The binder covers a patch on a nuclear transport factor 2 family protein from Lachnoclostridium where a helical stretch meets neighbouring strands, mixing hydrophobic and charged side chains. The binder is a nanobody, and both chains are numbered sequentially, without an antibody numbering scheme.

Target sequence: MLHTFIKDYYNTISFDRVEEWKEEALRDFFVRNAILFEYKDGIYHRKTIEEYVSEFTSLIKFHPECFEKGFQEKQVSVKIIENDIGMLVSSEYEKCYRISGKEIKEYGINNMSIVKEEGILKIACLIC

Starting nanobody: QVQLVESGGGLVQPGGSLRLSCAASGFTFNVDFEYWVRQAPGKGPEWLSHMDPKKGSTKYTDSVKGRFTISRDNAKNTLYLQMNSLKPDDTAVYYCVAATSEPGLRFYWGQGTQVTVSS

Initially, the nanobody's CDR3 sets Leu105 against target Leu59 and Tyr97, and Phe107 against target Glu55 and Leu59. CDR1 and CDR2 meet target Phe62 and His63, while framework residues line the helix. All structures and outcomes here come from computational prediction, with no assay behind them.

## Design 1: Phe33Tyr + Arg106Ile

This variant is predicted to bind about as well as the start, which remains the incumbent, or best design so far. Binder Ile106 keeps target Lys40 and adds His45, but binder Tyr33 loses target Ile99. A salt bridge to target Lys102 and contacts with target Tyr97 also go, so gains and losses may cancel.

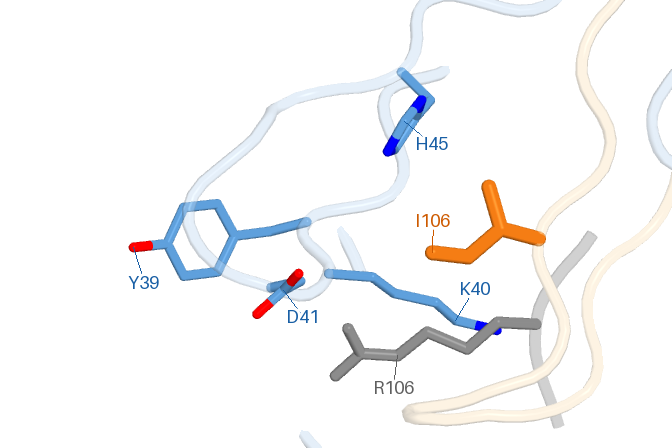
Arg106Ile beside target Lys40 and His45, with the old side chain gray, the new one orange and target residues blue. In every panel, a dashed line is a polar contact in that particular model; only those that persist from model to model count as bonds in the text.

## Design 2: Arg106Ser

Arg106Ser helps predicted binding and is kept. Both side chains lie against target Lys40, so the benefit plausibly comes from removing a positive charge next to a lysine. Isoleucine also removes it, but design 1 does not separate that effect from its second change.

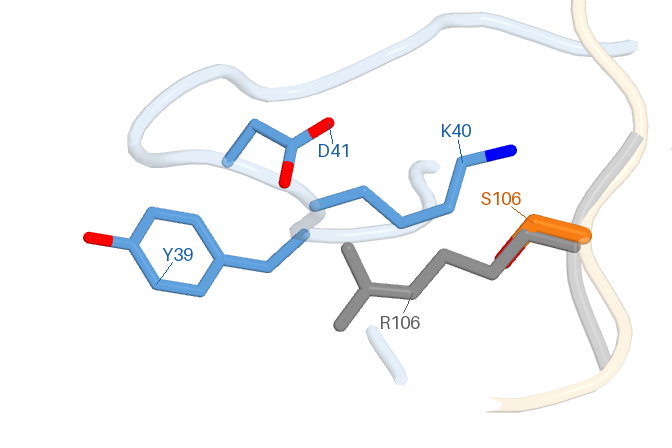
Arg106Ser beside target Tyr39, Lys40 and Asp41.

## Design 3: Tyr35Lys + Lys59Glu

This pair severely impairs modelled binding and is dropped. In the incumbent, binder Tyr35 hydrogen bonds to target His63, binder Lys59 bonds to the backbone of target Phe62, and both touch that phenylalanine. The variant cannot be placed reliably, and either change could be responsible.

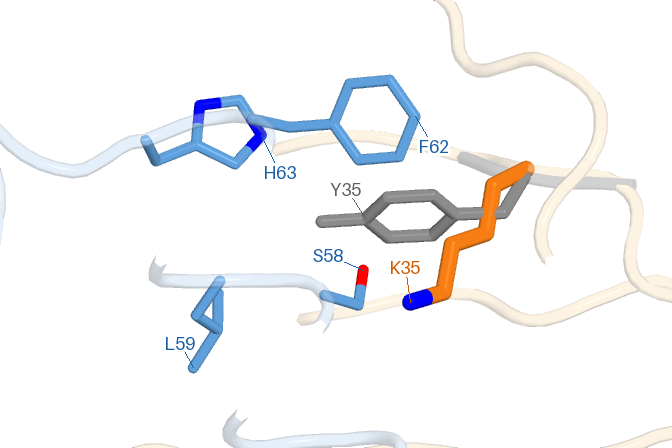
Tyr35Lys laid onto the earlier design's pose, near target Phe62 and His63.

## Design 4: Phe29Ile + Phe107Leu

The prediction makes this a far worse binder than the incumbent. Binder Phe29 only grazes target Asp41, whereas binder Phe107 rests on target Glu55 and Leu59. Losing the latter ring is the likelier cause, but the changes are not separated and no dependable complex emerges.

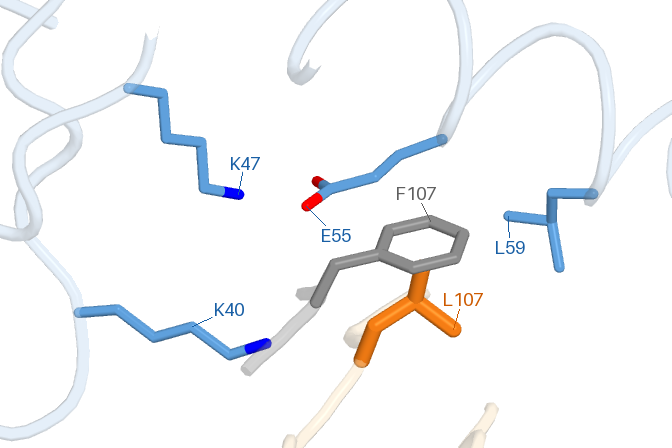
Phe107Leu among target Lys40, Lys47, Glu55 and Leu59.

## Design 5: Leu105Tyr

Leu105Tyr hurts predicted binding badly and is set aside. The leucine sits against target Leu59 and Tyr97, its backbone bonding to target Tyr97 and Glu106. A larger, hydroxyl-bearing ring may fit poorly here, though the variant's placement is too uncertain to show how.

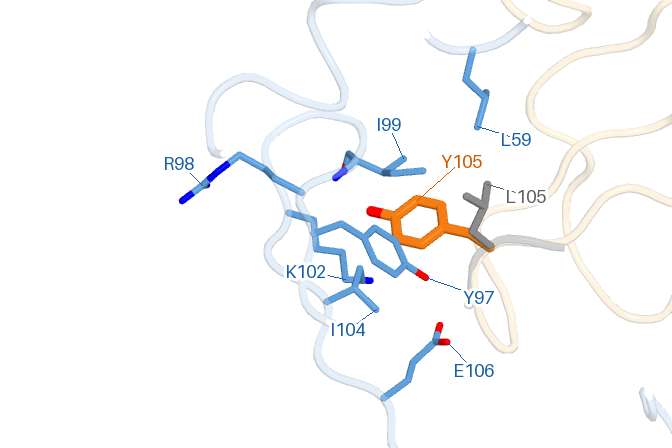
Leu105Tyr laid onto the earlier design's pose, near target Leu59, Tyr97 and Glu106.

## Design 6: Phe33Asp + Leu105Ile

These changes sharply impair computed binding, and the incumbent stands. No trustworthy pose remains. Aspartate replaces a ring that touches target His63, and isoleucine moves a branch next to a backbone that bonds to target Tyr97 and Glu106. Either could upset the fit.

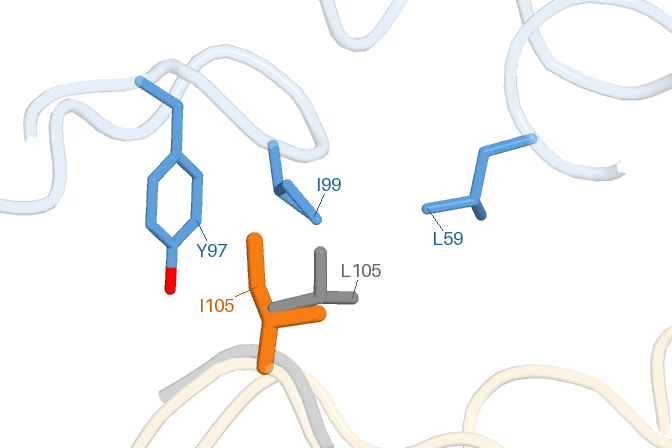
Leu105Ile laid onto the earlier design's pose, near target Leu59, Tyr97 and Ile99.

## Design 7: Ala99Leu + Leu105Phe

This variant is expected to bind about as well as the incumbent and is not adopted. Binder Leu99 just reaches target Leu59, and binder Phe105 adds target Ile99 to the leucine's packing partners. Hydrogen bonds to target Glu106 and His63 are lost, perhaps offsetting the added hydrophobic contact.

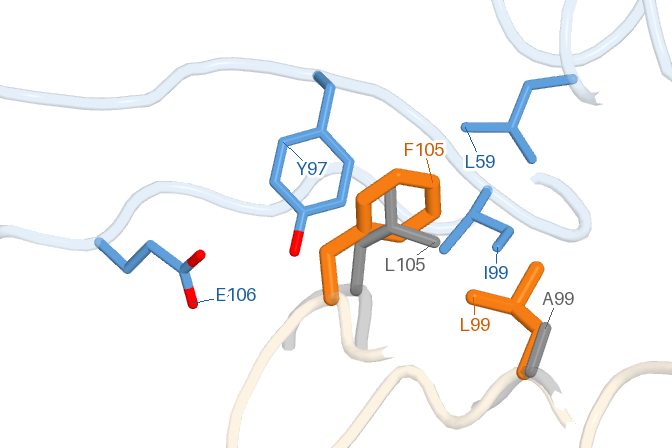
Ala99Leu + Leu105Phe beside target Leu59, Tyr97 and Ile99.

## Design 8: Phe33Tyr + Ser101Met

This pair helps predicted binding, and both changes join Arg106Ser. The partners stay the same: target His63 for binder position 33 and target Ile99 for position 101. Methionine's longer, nonpolar side chain may suit an isoleucine better than serine does, but the contacts do not settle which change matters.

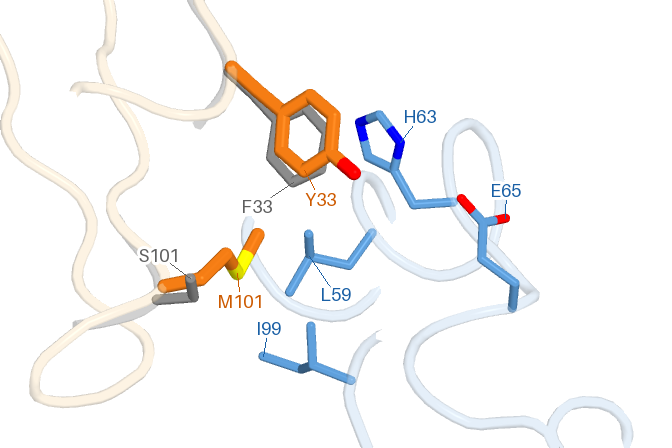
Phe33Tyr + Ser101Met near target His63 and Ile99.

## Design 9: Pro103Gly + Leu105Pro

Moving the proline this way impairs modelled binding, so neither change stays. Binder position 103 remains marginal to the interface. Binder Pro105 adds contact with target Phe67 but, lacking an amide hydrogen, loses the backbone bond to target Tyr97. New bonds from binder Gly104 to target Tyr97 and Glu106 apparently do not compensate, perhaps because the loop's shape or flexibility changes.

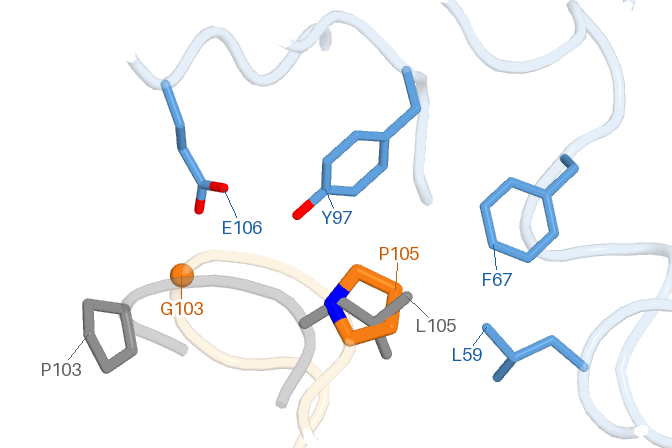
Pro103Gly + Leu105Pro near target Phe67, Tyr97 and Glu106.

## Design 10: Tyr35Phe + Ala99Leu

In the prediction this variant looks like a better binder, and it becomes the incumbent. Binder Phe35 gives up the hydrogen bond to target His63 and only brushes Ser58, while binder Leu99 lightly touches target Leu59. Binder Met101 and Leu105 both gain target Cys66, suggesting an indirect benefit through the seating of CDR3.

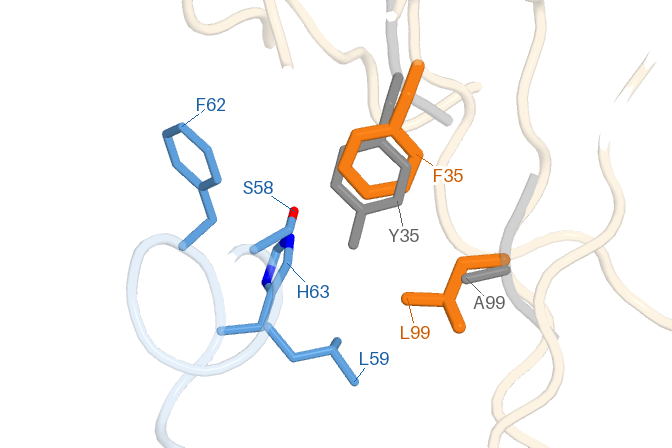
Tyr35Phe + Ala99Leu beside target Ser58, Leu59 and His63.

## Design 11: Phe35Tyr + Phe107Asp

This combination hurts computed binding greatly and is discarded. Binder Tyr35 regains its bond to target His63, and binder Asp107 forms a salt bridge with target Lys40. However, the ring's packing against target Glu55 and Leu59 is gone, and a negative charge now sits near that glutamate. These costs probably outweigh the new bonds.

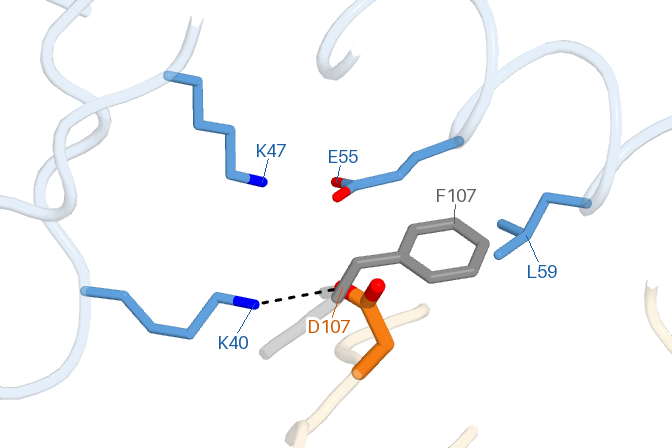
Phe107Asp among target Lys40, Lys47, Glu55 and Leu59.

## Design 12: Tyr33Arg + Tyr108Met

The pair impairs predicted binding, leaving the incumbent in place. Binder Arg33 keeps contact with target His63 and adds a hydrogen bond. Binder Met108 merely skims target His45, where the tyrosine lies against target Lys40 and His45 and bonds to Asp41. That loss is a plausible cause, though the arginine may contribute.

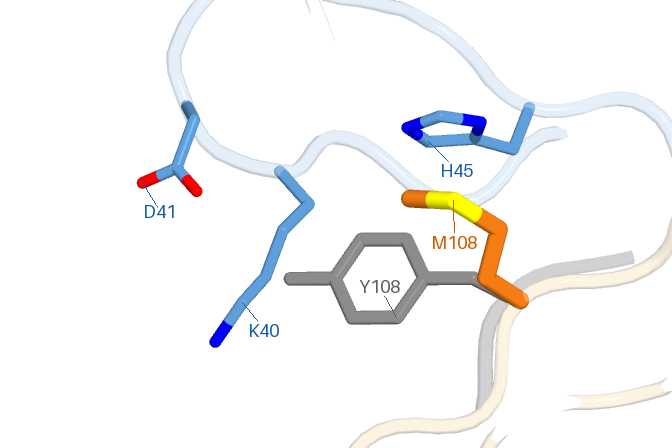
Tyr108Met beside target Lys40, Asp41 and His45.

## Design 13: Leu99Phe + Leu105Phe

This variant is modelled as a better binder and takes over as incumbent. Binder Phe99 turns a glancing contact with target Leu59 into real packing. Binder Phe105 keeps target Leu59, Cys66, Phe67 and Tyr97 and adds Phe56 and Phe71, while losing target Ile99 and the backbone bond to Tyr97. A ring seems well suited to this aromatic pocket. Since design 7 includes Phe105 without a net gain, its value may depend on its neighbours.

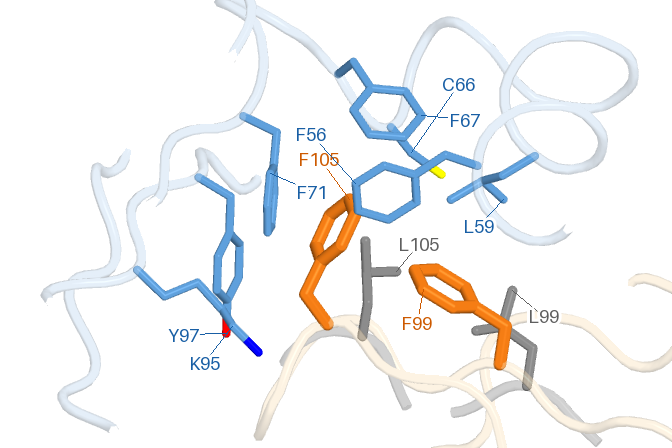
Leu99Phe + Leu105Phe among target Phe56, Leu59, Phe67, Phe71 and Tyr97.

## Design 14: Thr100Ile + Phe105Tyr

Together these neither help nor hurt predicted binding, and they are not kept. Binder position 100 makes no lasting target contact with either side chain. Binder Tyr105 retains the pocket contacts and bonds to the backbone of target Cys66, while backbone bonds to target Asp41 and Tyr97 disappear elsewhere, possibly an even trade.

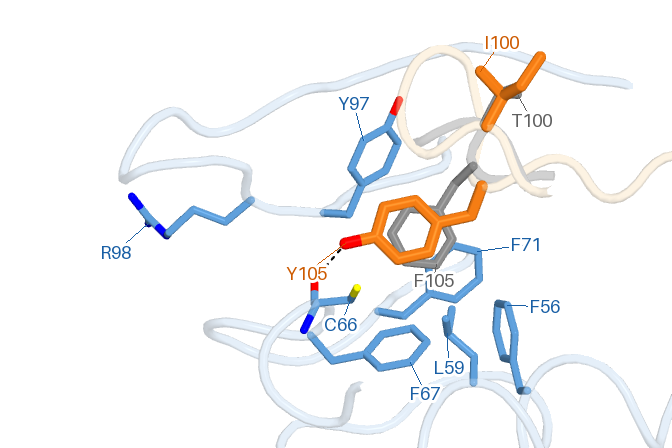
Thr100Ile + Phe105Tyr with target Phe56, Cys66, Phe67 and Tyr97.

## Design 15: Phe35Tyr + Phe105Tyr

Adding these two hydroxyls impairs computed binding, so the incumbent holds. Binder Tyr35 makes only faint contacts, with no bond to target His63. Binder Tyr105 bonds to the backbone of target Cys66 and gains Ile99 but loses Phe56 and Leu59, suggesting that the ring shifts within the pocket.

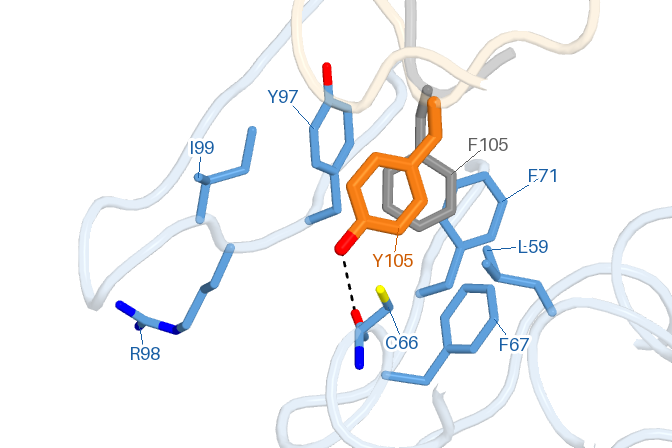
Phe105Tyr near target Cys66, Phe67, Tyr97 and Ile99.

## Design 16: Phe105Tyr

Alone, Phe105Tyr gives a worse predicted binder than the incumbent. The hydroxyl again bonds to the backbone of target Cys66, and the ring again leaves target Phe56 and Leu59. The bond seems not to repay the lost packing, which fits design 14, where that packing survives and the result is level.

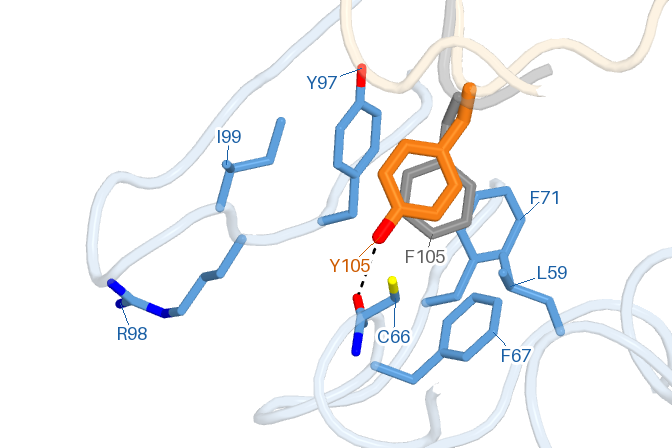
Phe105Tyr near target Leu59, Cys66, Phe71 and Tyr97.

## The final design and what the target favors

Design 13 is the best overall, with a confidently modelled interface and far better predicted binding than the start. It carries Phe33Tyr + Tyr35Phe + Ala99Phe + Ser101Met + Leu105Phe + Arg106Ser.

Final nanobody: QVQLVESGGGLVQPGGSLRLSCAASGFTFNVDYEFWVRQAPGKGPEWLSHMDPKKGSTKYTDSVKGRFTISRDNAKNTLYLQMNSLKPDDTAVYYCVAFTMEPGFSFYWGQGTQVTVSS

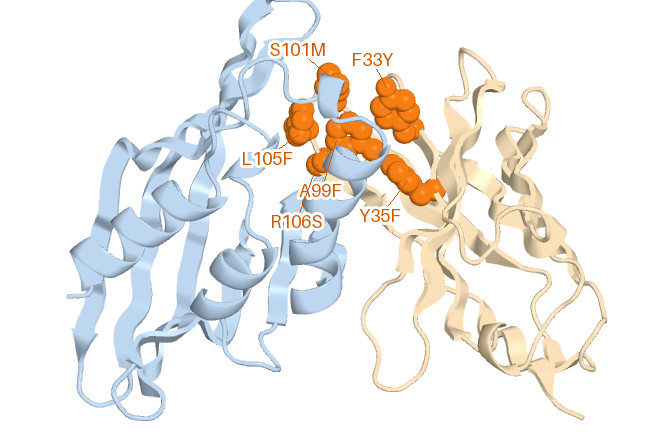
The final complex, with the target pale blue, the binder pale orange and side chains that differ from the start as orange spheres.

The predictions favor a hydrophobic, largely aromatic CDR3 gathered around target Leu59. Binder Phe105 fills the pocket formed with target Phe56, Cys66, Phe67, Phe71 and Tyr97. Binder Phe99 and Phe107 also cover that leucine, and binder Met101 spans target Cys66 and Ile99. Beside target Lys40, they favor small, neutral serine over arginine at binder position 106, the only gain traced to a single change. In CDR1, Tyr33 and Phe35 are each favored as half of a pair.

The supporting contacts appear worth preserving: binder Tyr33, His50 and Lys59 around target Phe62 and His63, binder Tyr108 on target Lys40, and the untested framework residues Pro45, Trp47 and Trp109 along the helix.

At binder position 105, the predictions disfavor tyrosine, which at best breaks even, and the paired designs containing isoleucine or proline. Every design that swaps a ring at binder position 33, 35 or 107 for a charged side chain also fares worse, though always alongside a second change. On this surface, they give no support to trading hydrophobic packing for a new hydrogen bond or salt bridge.